The target is the DUF6036 domain-containing protein from Candidatus Hydrogenisulfobacillus filiaventi, and the binder is a 64-residue minibinder.

Target sequence: MTHLGFPDQEAVLDALRAWDAAEEWPSGAHAIIVLMGASALPFYLGRSARSTEDIDALLRTSDALPDRLRQIAERLGLSFRAEGVAWLPAGWEERARWSPARFEHLTVGWLDPIDWIVSKLGRWQKQDPEDALSVARLVDAVELRRRVLNALPDYVGDPRWIAWAWRDLAEALGLPQEMWRLDRPQDE

Starting binder, the first baseline: MIEKAYEKFKKVFENKNFILEDGKIYNVADDGSGDKYLLLDEKKLAKLYKNGDKDFLDFLFKDD

Predicted complex (target, then binder):
């Protein structure tokens, strides 16, 4: 084991730099990495008191990566998901935030904080409620609610799960009770 | 009644894991860790009634 977790932005970027430097990269190969899960928290909060064990990210590549390169990623703590697996609001790619750090093979970014919160409502397990609350204090609650409502039709599971998670978040944020429900469109 | 709500959670959210302990409904993490998150207890249920949260109460207690 070669890492002690990822307590801040630089630890996350250092793991990505180590992967970027691997000799196994094919010539001209490129990967777009969008951080999600707990590894995105340092980029929203500045510094995180909670260290994460893995870097969870969406991965887009032009071609399949060599197995050895993926094995190196796993040893570095990188955990990749295909883009279609996560519940994310439409337009999330245009809202993503990008690191100015330079890489040879990578483009690295993270979800817009509102889109990130939406993704947490879909799972709503373990530390998700605490993490979501921390980030939600930094965003416009009206826009957050609106984006949840707009993303609901694309949620694969039962939308009543999202309603339960949203209610808990909205109450924890201290929002007015009329905002605790997802029973009407915000702009209609 | 928490026990009736527990049966409803299990029936509706088939791909999620729930347990009922000491009158509290928890969602159990799906990664094998055993970690759990409180979904509903008597305090939260009382709040649903106090606030008149009809859609949530109908979900929990309305047949079909």
């Amino acid at each position: 084991m070669t890492h002690l977790g990822f307590p801040d932005q630089e630890a996350v970027l250092d793991a990505l730099r180590a992967w970027d430097a691997a000799e196994e990269w094919p010539s001209g190969a490129h990967a777009i990495i969008v951080l999600m899960g707990a590894s995105a928290l340092p980029f929203y909060l500045g510094r995180s008191a909670r260290s994460t064990e893995d870097i969870d990210a969406l991965l887009r590549t032009s071609d399949a990566l060599p197995d050895r390169l993926r094995q190196i990623a796993e040893r570095l703590g990188l955990s990749f998901r295909a883009e279609g697996v996560a519940w994310l609001p439409a337009g999330w790619e245009e809202r993503a935030r990008w690191s100015p750090a330079r890489f040879e093979h990578l483009t690295v970014g993270w979800l817009d904080p509102i889109d990130w919160i939406v993704s947490k409502l879909g799972r709503w397990q373990k530390q998700d409620p605490e993490d979501a609350l921390s980030v939600a204090r930094l965003v416009d609650a009206v826009e957050l609610r609106r984006r949840v409502l707009n993303a609901l039709p694309d949620y694969v599971g039962d939308p009543r799960w999202i309603a339960w998670a949203w209610r808990d978040l909205a109450e924890a944020l201290g929002l007015p009770q009329e905002m605790w429900r997802l029973d009407r469109p915000q702009d209609e | 009644m928490i026990e009736k709500a527990y049966e409803k959670f299990k029936k509706v959210f088939e791909n999620k894991n729930f347990i009922l302990e000491d009158g509290k409904i928890y969602n159990v993490a799906d990664d094998g860790s055993g970690d759990k998150y409180l979904l509903l207890d008597e305090k939260k249920l009382a709040k649903l009634y106090k606030n008149g949260d009809k859609d949530f109460l109908d979900f929990l207690f309305k047949d079909d």

Every structure here is a model, and every verdict on binding is a prediction resting on how good the modelled interface looks, not a measurement.

Trial 1 was a single mutation, D to G at position 53. By the model, it was less likely to bind than the baseline, so D53 stayed. This binder loop residue had formed salt bridges with the target's R167 and R181. Glycine has no side chain and can't replace that negative charge, which probably explains the drop. The model didn't settle on a reliable placement for the variant, so there were no new contacts to read.

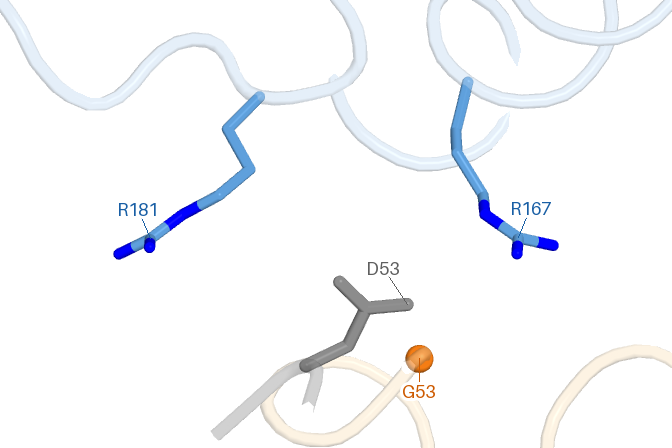
D to G at position 53, with the old side chain in gray, the new residue in orange and the target's R167 and R181 in blue. Throughout, dashed lines are the polar contacts of just the one model drawn; only those that persist from model to model count as bonds in the text.

Trial 2 paired K to Y at position 36 with N to D at position 51. The pair was far less likely to bind, by the model, and neither mutation was kept. K36, on a binder strand, had no lasting contact with the target. N51, in a loop, only grazed the target's R167, Q177 and W180. An acid near R167 sounds reasonable on charge alone, so the old contacts don't explain the size of the loss, and the two changes can't be separated.

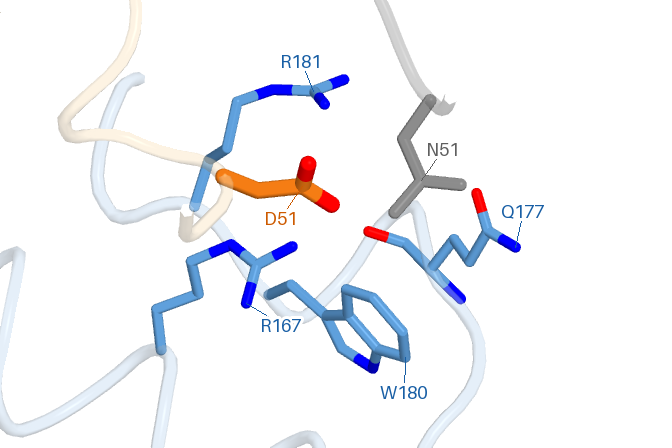
N to D at position 51, laid onto the earlier design's pose, near the target's R167, Q177, W180 and R181.

Trial 3 changed two binder loop residues to tyrosine: F to Y at position 13 and A to Y at position 29. The model rated this far less likely to bind, and the baseline didn't move. F13 had been nestled against the target's D158, R160 and W161, while the small A29 sat against K126. Tyrosine adds a polar hydroxyl at 13 and a lot of bulk at 29. Either could have been the problem, and this trial can't say which.

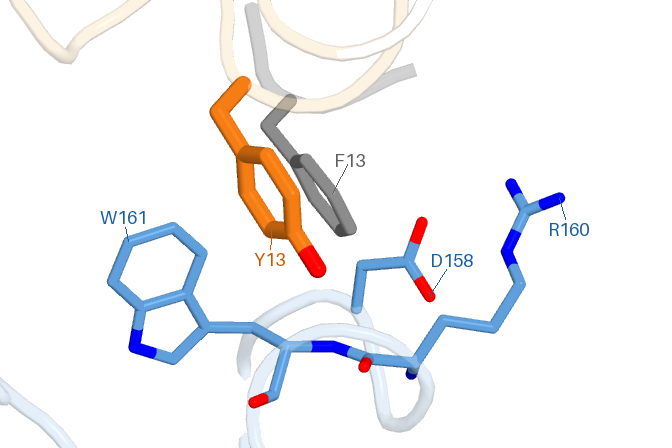
F to Y at position 13, beside the target's D158, R160 and W161.

Trial 4 went back to position 51 with N to Q on its own. It came out less likely to bind than the baseline, by the model, so N51 remained. Glutamine keeps the same amide group on a side chain one carbon longer. The original asparagine made only light contact with the target's R167, Q177 and W180, and the variant had no dependable pose, so the contacts give no clear reason for the loss.

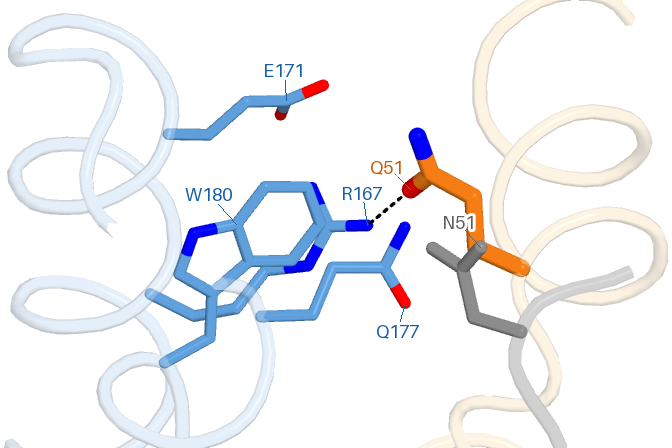
N to Q at position 51, near the target's R167, E171, Q177 and W180.

Trial 5 combined D to L at position 30 with L to V at position 39. Together they were less likely to bind, by the model, and both were dropped. Loop residue 30 lightly touched the target's Q125 before and after. On the strand, L39 had lain snugly against W161, whereas V39 made only slight contact with W161 and W164. Valine is smaller, so it probably filled that space less well. Elsewhere the binder's K16 gained an H-bond to the backbone of G122, and N27 gained contact and an H-bond with Q125, but D31 lost its packing against K126 and L48 lost R167. The net result was still a loss.

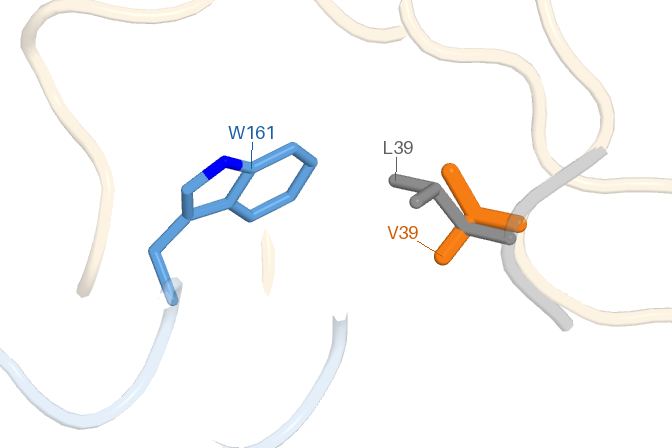
L to V at position 39, against the target's W161.

Trial 6 brought in K to R at position 16 and A to L at position 29, both in binder loops. The prediction was far less likely to bind, and the baseline held. K16 had rested against the target's W161 and A29 against K126. Arginine keeps lysine's positive charge, so lost charge isn't the explanation. Extra size at one or both positions is a plausible one, though the pair leaves that open.

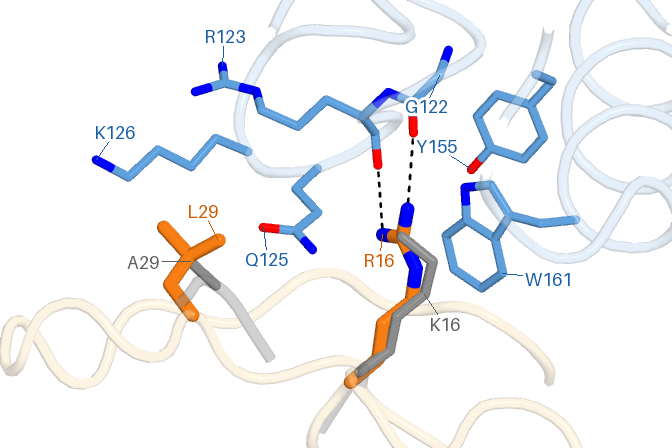
K to R at position 16 and A to L at position 29, around the target's G122, R123, Q125, K126, Y155 and W161.

Trial 7 joined L to A at position 40 and L to Y at position 60. By the model, it was about as likely to bind as the baseline, and with no gain it wasn't adopted. Both leucines, one on a strand and one on a helix, had sat against the target's W164. A40 was left with a slight touch, and Y60 had no lasting contact. The binder's F56 also lost A163 and R167, while V12 picked up R160. That new contact may have offset part of the loss, but the contacts alone don't show why the result came out even.

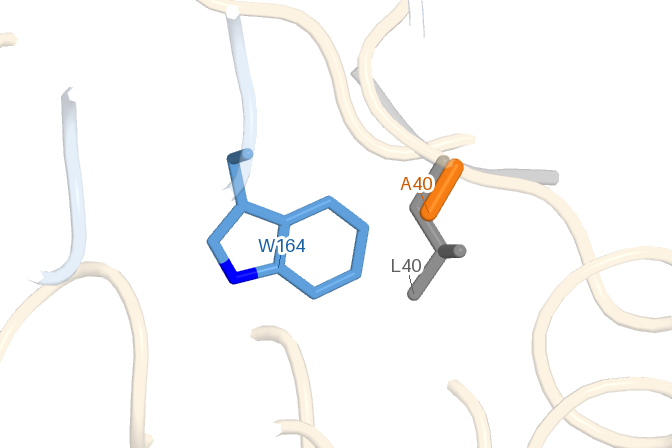
L to A at position 40, facing the target's W164.

Trial 8 was K to R at position 44, on a binder helix. The model made it far less likely to bind, so K44 stayed. The lysine had formed a salt bridge with the target's D168. Arginine carries the same charge, so charge alone evidently wasn't enough here. Its bulkier head group may not have suited the space.

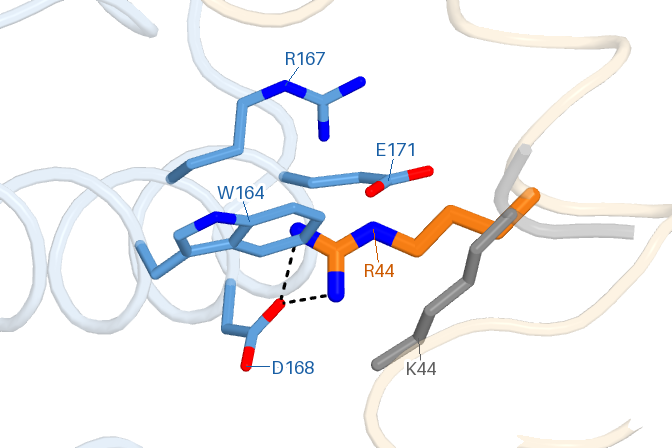
K to R at position 44, near the target's W164, R167, D168 and E171.

Trial 9 put D to G at position 53 together with F to L at position 56. This pair was more likely to bind than the baseline, by the model, and both mutations were carried forward. G53 gave up the salt bridges to the target's R167 and R181 and only skimmed R167. L56, on a helix, still covered A163, W164 and R167, just as the phenylalanine had. Elsewhere, D30 gained a backbone H-bond to Q125, D35 came to rest against K126, and L48 reached W164. Since D53G had lost ground alone, F56L seems to matter at least alongside G53, perhaps because the smaller leucine let the binder settle differently. F56L was never tried by itself.

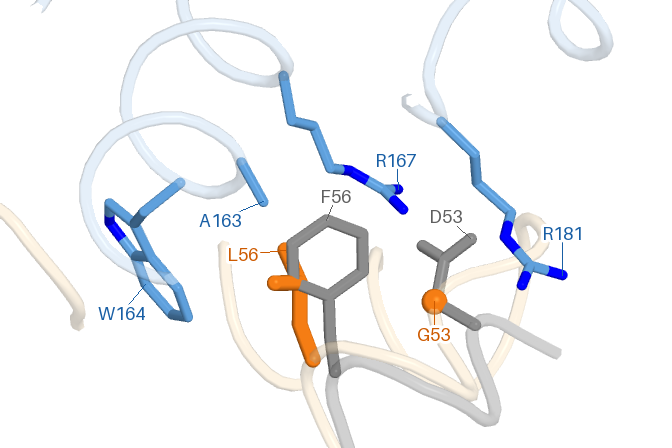
F to L at position 56 and D to G at position 53, with the target's A163, W164, R167 and R181.

Trial 10 tested L to F at position 48 on this new baseline. It was far less likely to bind, by the model, and was discarded. L48, on a binder helix, had fitted against the target's W164 and R167. Phenylalanine is also greasy, so the likelier trouble was its larger, flat ring in a space that suited leucine.

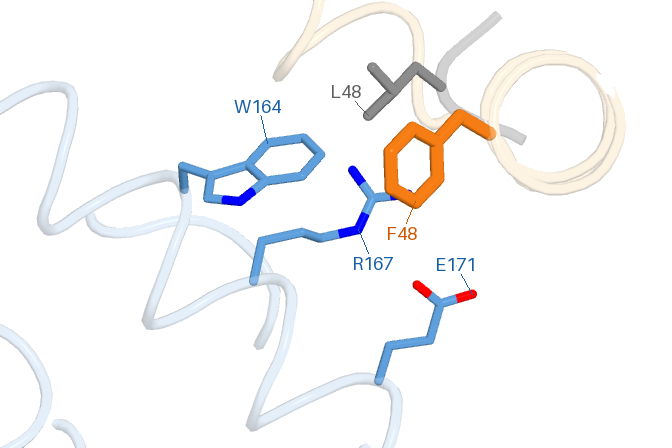
L to F at position 48, near the target's W164, R167 and E171.

Trial 11 combined D to K at position 31 with L to W at position 40. The model called it far less likely to bind, and neither was kept. D31, in a loop, had held a salt bridge with the target's K126, and a lysine there would set two positive charges near each other. L40 had sat against W164, where tryptophan is much bulkier. Both are reasonable suspects, and the trial doesn't separate them.

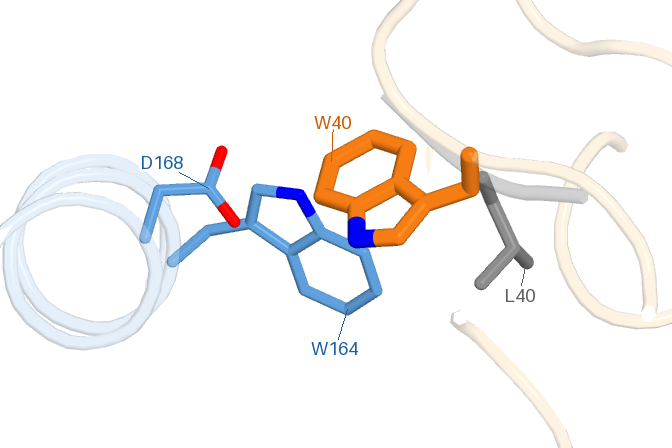
L to W at position 40, laid onto the earlier design's pose, near the target's W164 and D168.

Trial 12 was K to F at position 44. It was far less likely to bind than the baseline, by the model, so the lysine stayed again. Phenylalanine can't form the salt bridge that K44 made with the target's D168, and that loss probably mattered. With the arginine result, this suggests that the position needs a positive charge and is also particular about the side chain carrying it.

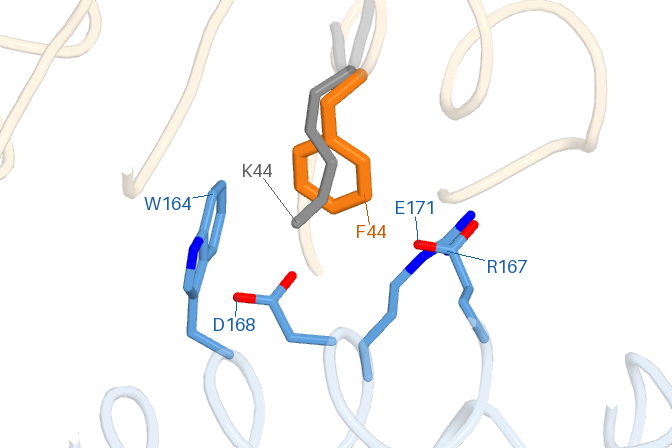
K to F at position 44, laid onto the earlier design's pose, near the target's W164, R167, D168 and E171.

Trial 13 paired K to T at position 16 with L to M at position 40. The pair was far less likely to bind, by the model, and the baseline was unchanged. Threonine is much shorter than the lysine that had lain along the target's W161, so it probably covered less of that ring. Methionine is greasy like leucine, but its share of the loss is unknown.

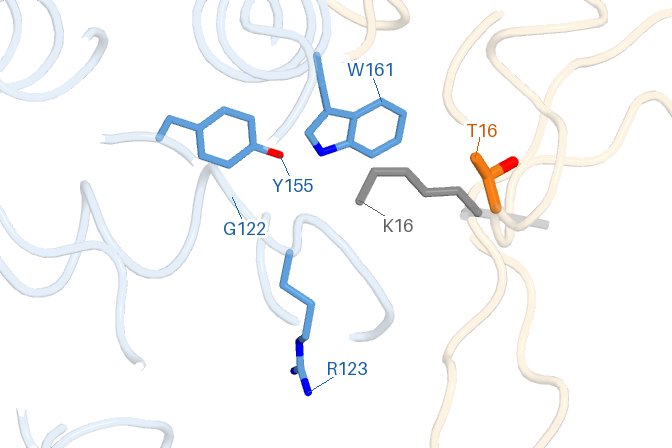
K to T at position 16, laid onto the earlier design's pose, near the target's G122, R123, Y155 and W161.

Trial 14 was D to T at position 30. It was less likely to bind, by the model, and D30 was retained. The aspartate's backbone had been H-bonded to the target's Q125, and T30 made only a faint contact there. The whole pose also shifted: L39 lost a backbone H-bond to W164, K44 lost its salt bridge with D168, and N51 lost its contact with Q177. Those losses fit the result, though they don't show why this swap moved the binder.

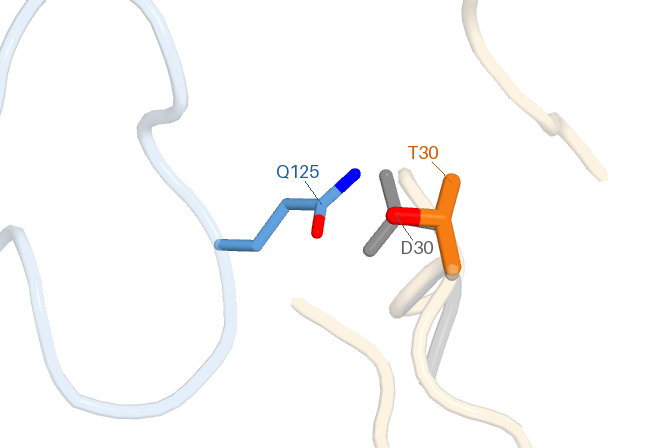
D to T at position 30, beside the target's Q125.

Trial 15 introduced two glutamates, N to E at position 51 and K to E at position 54. By the model, the pair was more likely to bind, and both joined the baseline. E51 kept its backbone H-bond to the target's R167 but lost contact with Q177 and W180, and it sat near the like-charged E171. E54, on a helix, now brushed R181, where the lysine had made no lasting contact. Swapping a positive for a negative charge near an arginine is the likelier benefit, but the two weren't tested apart. The binder's F59 also gained W164.

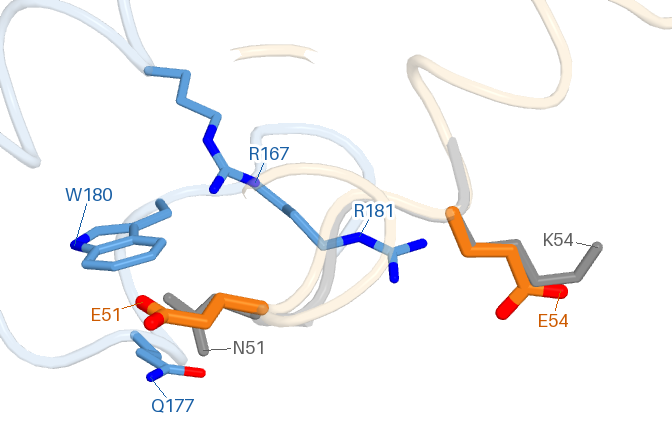
N to E at position 51 and K to E at position 54, near the target's R167, Q177, W180 and R181.

Trial 16 was E to P at position 14, in a binder loop. It was more likely to bind, by the model, and P14 was carried forward. Neither residue had a lasting contact with the target, so the contacts don't explain the gain. Proline is rigid and may have steadied the loop, but that is only a guess.

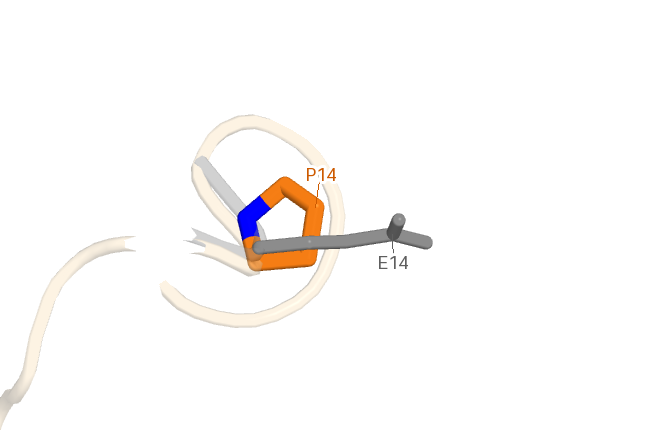
E to P at position 14, where no target residue is close enough to be drawn.

Trial 17 was N to S at position 27, on a binder strand. The model rated it about as likely to bind as the baseline, so N27 stayed. The shorter serine lost the H-bond to the target's Q125 and most of the contact with W161. Y37 gained an H-bond to W124, which may have made up for it.

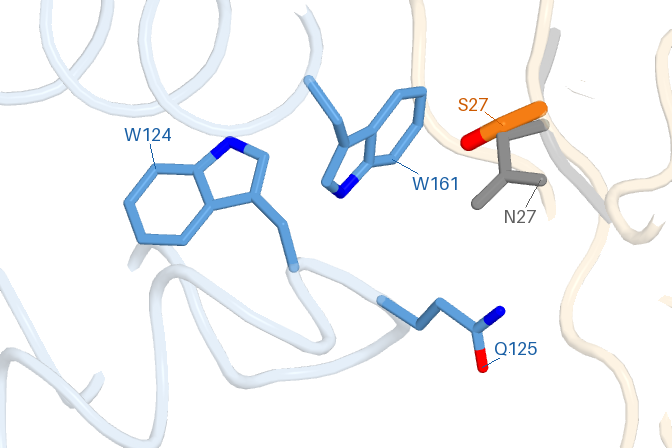
N to S at position 27, near the target's W124, Q125 and W161.

The best design was therefore the one from trial 16, carrying E14P, N51E, D53G, K54E and F56L. By the model, it was far more likely to bind than the starting binder.

Final binder: MIEKAYEKFKKVFPNKNFILEDGKIYNVADDGSGDKYLLLDEKKLAKLYKEGGEDLLDFLFKDD

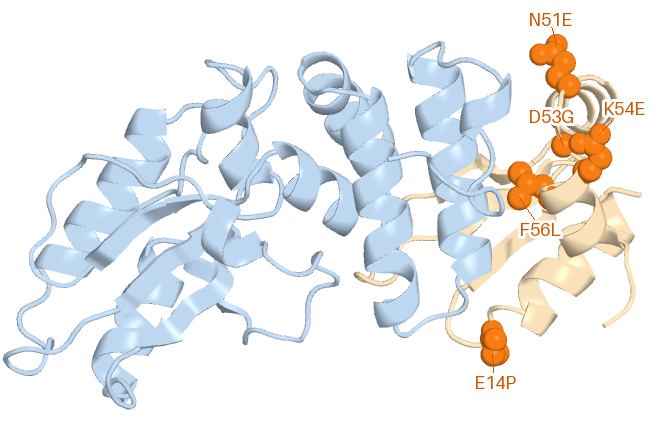
The whole final complex, with the target in pale blue, the binder in pale orange and the side chains that differ from the start as orange spheres.

The predictions favor a binder that covers the target's W161 and W164 with well-fitted greasy side chains. In the final model, F9, L40, L48, L56, F59 and L60 lie against W164, while F13, F18 and L39 cover W161, helped by K16 and N27. Bigger isn't better: L48F failed badly alone, and L40W failed in a pair. L40 isn't simply fixed as leucine, though, since alanine there, paired with L60Y, broke even.

Charge should be matched to the target. K44 is the firmest case, facing D168, with both arginine and phenylalanine failing alone. K47 pairs with E171, and D31 with K126. Near R181, acids suit, and E54 and D55 both form salt bridges with it in the final model. D53 could be given up only in company with F56L. At position 51, glutamine lost alone, aspartate lost in a pair and glutamate gained in a pair, so no simple rule holds.

The loop by Q125 and K126 favors keeping D30 and a small A29; both larger replacements at 29 failed, though always alongside another mutation. The main things to avoid are oversized side chains in fitted spots, like charges placed face to face, and changes to K44.